User: The target is an H-type lectin domain-containing protein from Rhodobacterales.

Target sequence: MKKLRNHLIGVDQGEVAIVSDYDDGGEMWTGTGQRERRRHVRFAEAFRTAPAVQCTVAMWDVADGTNQRGDVAAESVTGEGFELVFRTWSDTRIARLRVRWMAIGELAHADDWSV

Starting binder: SEEEERRNRFLAEVARLEQMLENGEGDLVDIARQALQIYRKYAGDSFGALVANMVMDLRMMVIAAIEDEDQLRQAVEIYLTLVEENERRNQ

Predicted complex (target, then binder):
Amino acid sequence: MKKLRNHLIGVDQGEVAIVSDYDDGGEMWTGTGQRERRRHVRFAEAFRTAPAVQCTVAMWDVADGTNQRGDVAAESVTGEGFELVFRTWSDTRIARLRVRWMAIGELAHADDWSV
Amino acid sequence: SEEEERRNRFLAEVARLEQMLENGEGDLVDIARQALQIYRKYAGDSFGALVANMVMDLRMMVIAAIEDEDQLRQAVEIYLTLVEENERRNQ
Repeated sequence: MKKLRNHLIGVDQGEVAIVSDYDDGGEMWTGTGQRERRRHVRFAEAFRTAPAVQCTVAMWDVADGTNQRGDVAAESVTGEGFELVFRTWSDTRIARLRVRWMAIGELAHADDWSV
Repeated sequence: SEEEERRNRFLAEVARLEQMLENGEGDLVDIARQALQIYRKYAGDSFGALVANMVMDLRMMVIAAIEDEDQLRQAVEIYLTLVEENERRNQ
């Protein structure tokens, strides 16, 4: 259960084009087996503690001749950022994939003595 | 098939909300509420993973469009409700 307190709550959001392998013949498009792509995401402002992070697939461009396999996760979440991880496996071929993320949490603030 | 027809209805319902958001039509908090109702209607079907992803993504887009603090608080509360319901369903 996550609760919003009567404090300053931040919402930070962004998108990552984590796969762009069609034009360059990258491994997500041309390879097989376990494949992983990581991107570090830095929040615009630090959260007081690790926020709740949700990731969704905003767009996927995949070959129609194989099963569509993918796993999107936020890992190593801190108050400053997280690691966006995409994994695929087997014979899945991914040309492009964009992930949208959103982080919600209490902001770190320099006003511990704010009146 | 009946499953395919339900999936197509789901896609049409999401597309309608996406169009409203793109065109600046309607109340943003109301769009968030409708998205939650779409989730509740379809999340139990065989395509529930698609439902969860598309509805959550739509909710992220709605929240990104909100500038009013009171509306943002309401939309975030609706979003957290969806997250909790989805977590229970996947346990």

Advisor: All structures and outcomes here are computed predictions, with no experimental check behind them.

User: What does the binder mutation Met61→Arg do?

Advisor: It is expected to enhance affinity, and this candidate becomes the template for further mutations. Met61, on helix 3, rests against the target's Arg100. Arginine keeps that contact but brings two positive charges close together, which is normally unfavorable, so the contacts do not explain the gain.

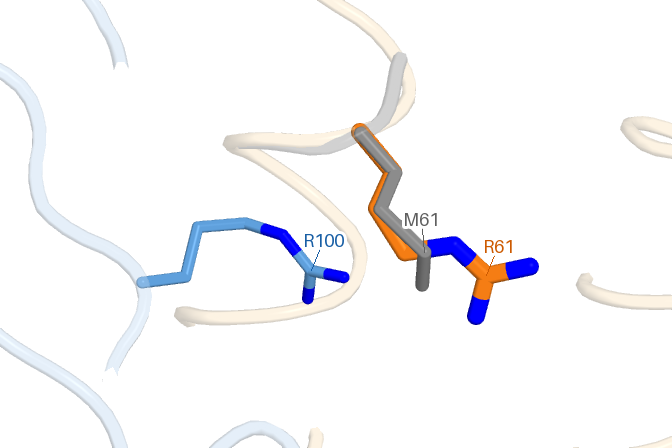
Met61→Arg beside target Arg100, with the old side chain in gray, the new one in orange and the target in blue. These views use one predicted model apiece and draw its polar contacts as dashes; some don't hold up in repeat predictions, and the text doesn't count them.

User: How about Ser46→Pro?

Advisor: Affinity is expected to stay about the same, so the template is unchanged. Binder position 46 lies in a loop, where neither residue makes lasting contact with the target. Proline restricts the backbone, which this loop seems to tolerate.

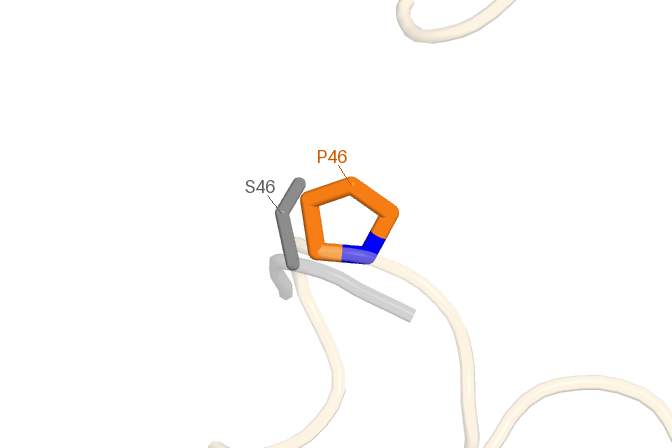
Ser46→Pro, with no target residue near enough to show.

User: What happens with Met56→Arg and Leu80→Ile together?

Advisor: This candidate is expected to be a much weaker binder and is set aside. In the template, Met56 on helix 3 grazes target Thr56, while Leu80 on helix 4 grazes target Leu4 and Ile104. The mutated binder cannot be placed reliably, so its contacts are unknown. A new charge at the interface or a beta-branched side chain in a helix could be responsible.

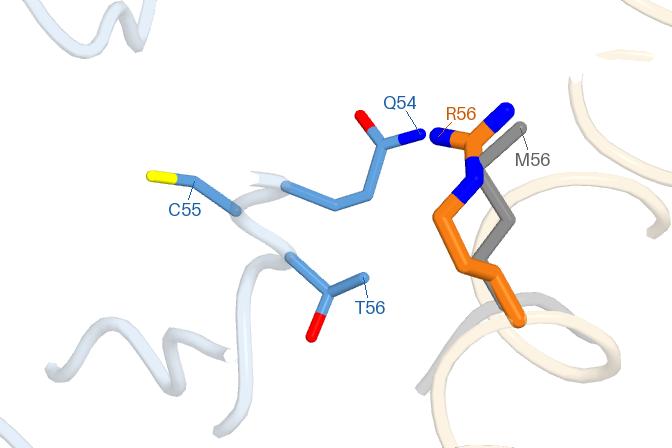
Met56→Arg near target Gln54, Cys55 and Thr56.

User: And Asn53→Pro with Met56→Gln?

Advisor: The pair is expected to reduce affinity sharply, and the template stays. Binder Asn53, on helix 3, lies against target Thr56 and Val57 and hydrogen-bonds to the backbone of Val57, while binder Met56 only brushes Thr56. No dependable bound arrangement emerges for the candidate. Proline lacks asparagine's amide and tends to disrupt helices, making it a plausible cause, though the mutations are not separated.

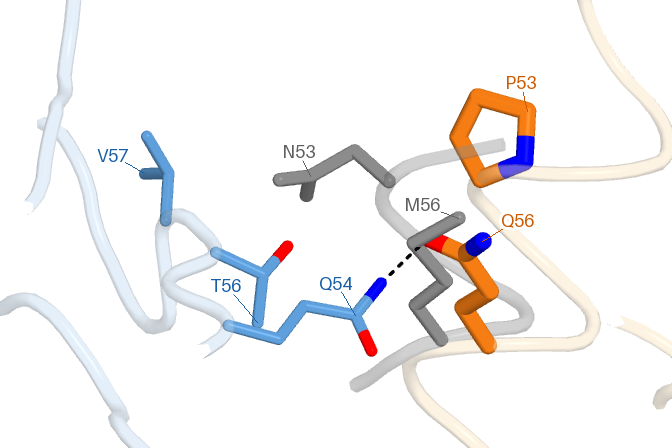
Asn53→Pro and Met56→Gln with target Gln54, Thr56 and Val57.

User: What about Ile63→Glu plus Val83→Asp?

Advisor: A far weaker binder is expected, so neither is kept. Ile63 on helix 3 sits against target Met102, and Val83 on helix 4 against target Gln54. Glu63 still reaches Met102, and Asp83 forms a salt bridge with target Lys2 and a hydrogen bond with Gln54. Binder Leu72 also picks up target Val11. However, the backbone hydrogen bonds from binder Met60 and Ala64 to target Gln13 disappear, and binder Tyr79 leaves Met102. The new polar contacts may not repay the cost of putting a carboxylate against a hydrophobic surface.

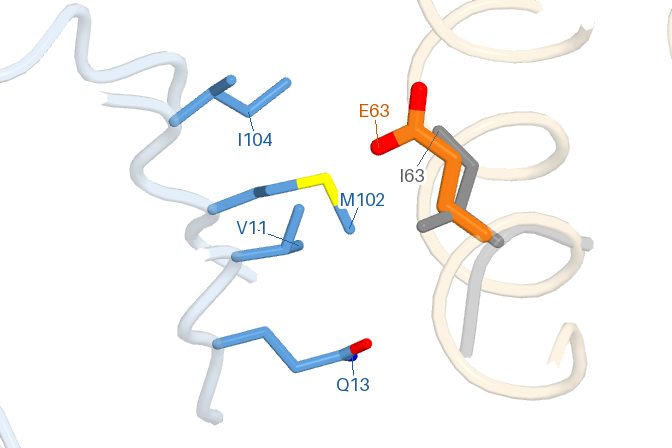
Ile63→Glu among target Val11, Gln13, Met102 and Ile104.

User: How does Val14→Leu with Ser46→Pro fare?

Advisor: It is expected to be a stronger binder, and both mutations join Arg61 in the template. Neither position 14 on helix 1 nor position 46 in the loop holds a contact with the target, before or after. Since Pro46 alone makes little difference, Leu14 probably matters, by itself or together with the proline. Leucine favors helices more than valine does and may steady the fold, but the contacts offer no explanation.

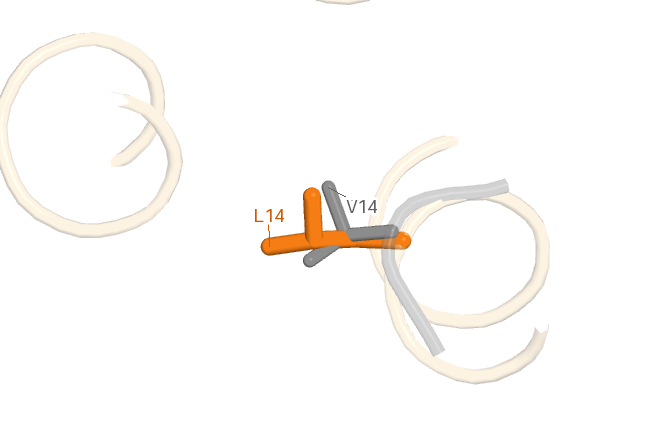
Val14→Leu, with no target residue within drawing range.

User: What comes of Asp57→Thr and Val83→Thr?

Advisor: They are expected to reduce affinity greatly and are dropped. Asp57 on helix 3 fits against target Thr56 and Ala58, hydrogen-bonds to Thr56 and forms a salt bridge with target Arg100. Threonine there retains only the hydrogen bond, and Thr83 merely skims target Gln54, where valine makes firmer contact.

The interface also shifts. Binder Arg59, Leu72 and Val76 gain contacts with target Gln54, Val11 and Leu4, respectively, while binder Leu50 loses target Trp60 and binder Asn53 no longer presses against target Thr56 and Val57. A poorer fit along that stretch of helix 3 may outweigh the gains.

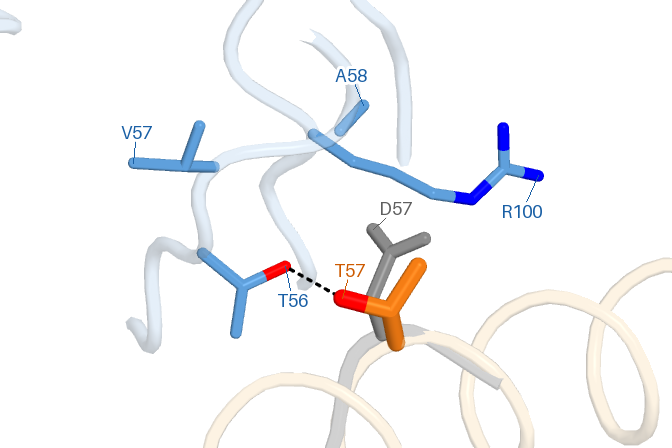
Asp57→Thr facing target Thr56, Val57, Ala58 and Arg100.

User: And Leu50→Met with Met56→Leu?

Advisor: This exchange on helix 3 is expected to give a weaker binder, so the template holds. Leu50 leans on target Trp60, whereas Met50 finds no stable partner. Met56 touches target Gln54 and Thr56 in this template, but Leu56 only grazes Thr56. Both positions stay hydrophobic, which suggests that side-chain shape and reach matter at one or both.

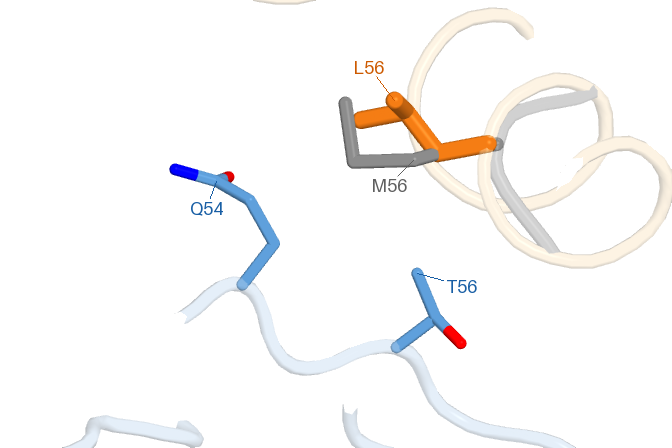
Met56→Leu next to target Gln54 and Thr56.

User: What do Ile63→Lys and Glu87→Asp do?

Advisor: A large reduction in affinity is expected, and neither carries forward. The template's Ile63 contacts target Met102, and its Glu87 on helix 4 just reaches target Gln54. The candidate's position on the target is too uncertain to assign contacts. Like the earlier glutamate, lysine puts a charge beside a nonpolar patch, a likely liability, although each comes with a second mutation.

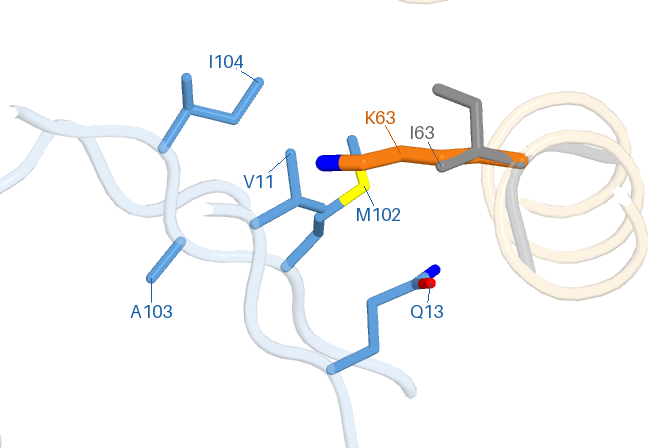
Ile63→Lys laid onto the template's pose, with target Val11, Gln13, Met102, Ala103 and Ile104.

User: How about Asp57→Asn together with Gln71→Glu?

Advisor: The candidate is expected to be a much weaker binder and is not adopted. Asn57 hydrogen-bonds to target Arg100 but gives up aspartate's salt bridge and its contacts with target Thr56 and Ala58. Binder Met60 also loses target Cys55 and Thr56, and the charge of binder Arg61 is no longer close to Arg100. Position 71 on helix 4 has no persistent target contact with either residue. A looser fit around binder position 57 is thus the likelier cause, though it is not isolated.

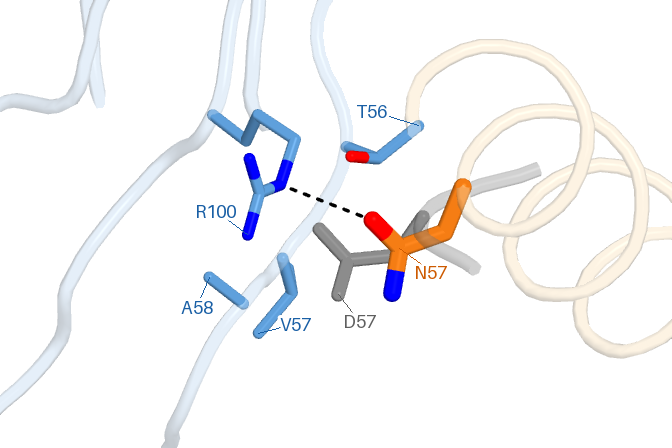
Asp57→Asn with target Thr56, Val57, Ala58 and Arg100.

User: What does Gln37→Glu do?

Advisor: It is expected to leave affinity essentially unchanged, and the template keeps Gln37. This helix 2 position does not engage the target in either form, so the added charge has no evident partner there.

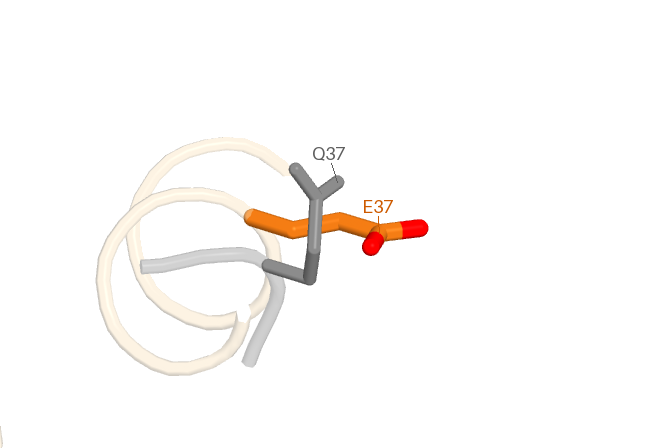
Gln37→Glu, with no target residue close enough to appear.

User: And Met60→Leu with Ile63→Tyr?

Advisor: Together they are expected to reduce affinity severely, so the template stands. Met60 on helix 3 nestles among target Gln54, Cys55, Thr56, Arg100, Trp101 and Met102, with a backbone hydrogen bond to target Gln13. Binder Ile63 also meets Met102. The candidate has no trustworthy placement. Branched leucine may not fit where flexible methionine does, or tyrosine may be too bulky next to it.

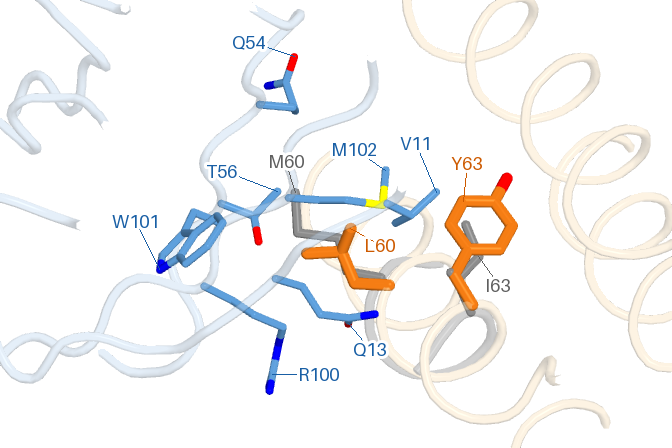
Met60→Leu and Ile63→Tyr amid target Val11, Gln13, Gln54, Thr56, Arg100, Trp101 and Met102.

User: What happens with Arg59→Met and Val62→Ile?

Advisor: These are expected to enhance affinity, and the candidate becomes the template. Both sit on helix 3 without sustained target contact before or after, so direct contacts do not account for the gain. The more hydrophobic side chains might support the helix within the binder, but neither can be credited alone.

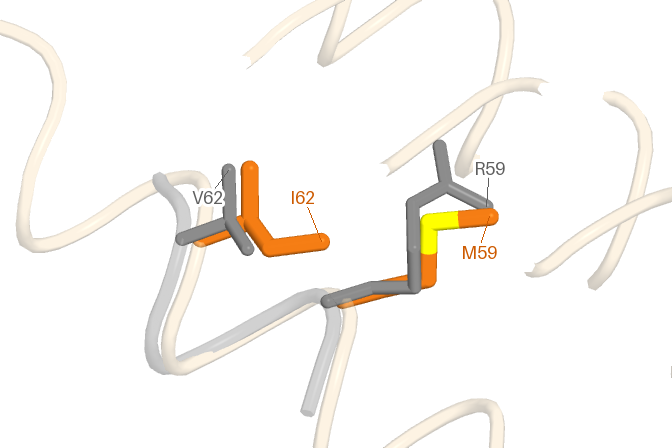
Arg59→Met and Val62→Ile, with no target residue near enough to draw.

User: How does Asp57→His fare?

Advisor: About the same affinity is expected, and Asp57 stays in the template. Histidine lies against target Thr56, Ala58 and Arg100 without aspartate's hydrogen bond or salt bridge. Binder Ala64 loses its backbone hydrogen bond to target Gln13, while the like-charge encounter between binder Arg61 and Arg100 also goes. The salt bridge therefore seems replaceable. Close packing, which aspartate and histidine provide and threonine and asparagine do not, may matter more.

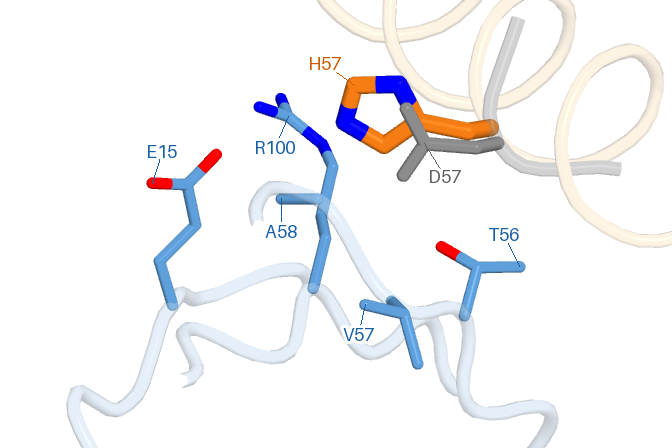
Asp57→His near target Glu15, Thr56, Val57, Ala58 and Arg100.

User: What about Asn53→Tyr?

Advisor: This mutation is expected to make a far weaker binder and is discarded. Tyrosine still touches target Thr56 and Val57 and has a backbone hydrogen bond to Thr56, but asparagine's bond to the Val57 backbone is gone. Binder Asp57 also loses its hydrogen bond and packing with Thr56. A small amide appears to suit this target strand, whereas a large ring may unsettle neighboring contacts.

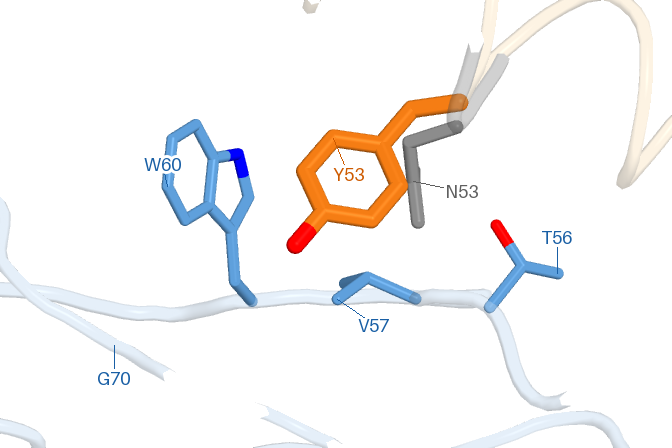
Asn53→Tyr with target Thr56, Val57, Trp60 and Gly70.

User: And Asn53→Phe combined with Val83→Asn?

Advisor: They are expected to reduce affinity steeply, leaving the template as it is. Phe53 only brushes target Thr56 and Val57 and lacks the hydrogen bond to the Val57 backbone, and Asn83 has a fainter contact with target Gln54 than valine does. Binder Asp57 again parts from Thr56. The resemblance to the tyrosine candidate points to the ring, though Asn83 may contribute.

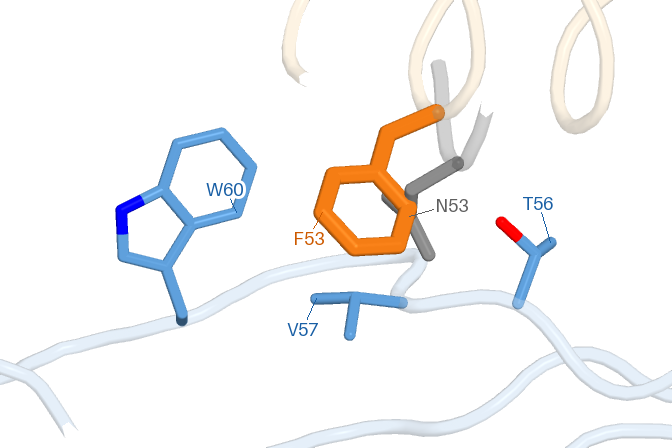
Asn53→Phe beside target Thr56, Val57 and Trp60.

User: What comes of Met56→Gln with Val76→Ala?

Advisor: A weaker binder is expected, so neither is retained. Gln56 touches target Gln54 and Thr56 lightly, much as Met56 does in this template. On helix 4, Val76 rests against target Ile104, a contact that the shorter alanine loses. That missing hydrophobic contact is a reasonable explanation, but an effect of glutamine cannot be excluded.

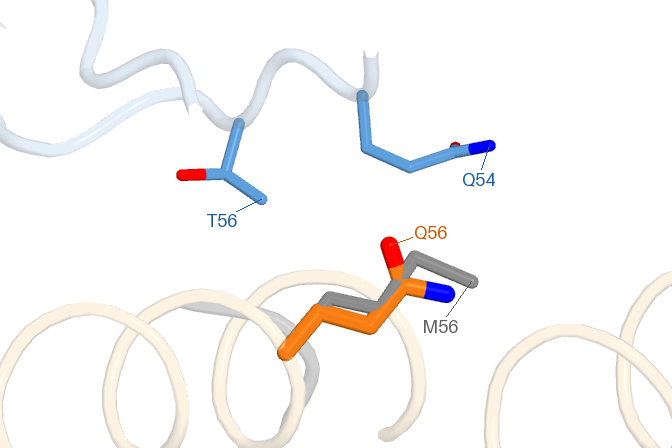
Met56→Gln alongside target Gln54 and Thr56.

User: Which design is best overall?

Advisor: It is the template carrying Val14→Leu, Ser46→Pro, Arg59→Met, Met61→Arg and Val62→Ile. It is expected to be a much stronger binder than the starting design, and its interface is predicted with confidence.

Final binder: SEEEERRNRFLAELARLEQMLENGEGDLVDIARQALQIYRKYAGDPFGALVANMVMDLMMRIIAAIEDEDQLRQAVEIYLTLVEENERRNQ

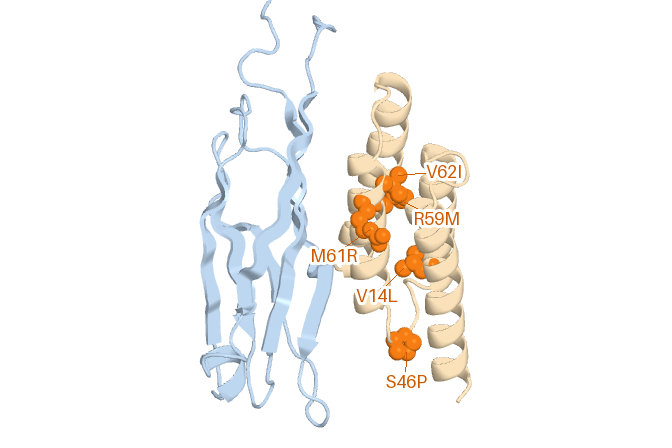
The whole final complex, with the target in pale blue, the binder in pale orange and side chains that differ from the start as orange spheres.

User: What does this target want from a binder?

Advisor: The predictions favor helices 3 and 4 fitting closely against the target's strands. At the center, binder Met60 and Ile63 supply nonpolar side chains around target Met102, while the backbones of binder Met60 and Ala64 hydrogen-bond to target Gln13. Binder position 53 favors asparagine's small amide, bonded to the backbone of target Val57. Binder position 57 favors aspartate or histidine, lying against target Thr56 and Arg100, and arginine is preferred to methionine at binder position 61.

Around these, the favored contacts come from hydrophobic or aromatic side chains: binder Leu50 on target Trp60, binder Val76 on target Ile104, binder Val83 on target Gln54, and binder Tyr79 across target Gln54, Met102 and Ile104. Hydrophobic changes outside the contact surface can also help.

The predictions disfavor an aromatic ring at binder position 53. With less certainty, because the mutations come in pairs, they also argue against proline at 53, threonine or asparagine at 57, a charge at 63, polar residues at 83, a smaller side chain at 76, and replacing Leu50, Met56 or Met60.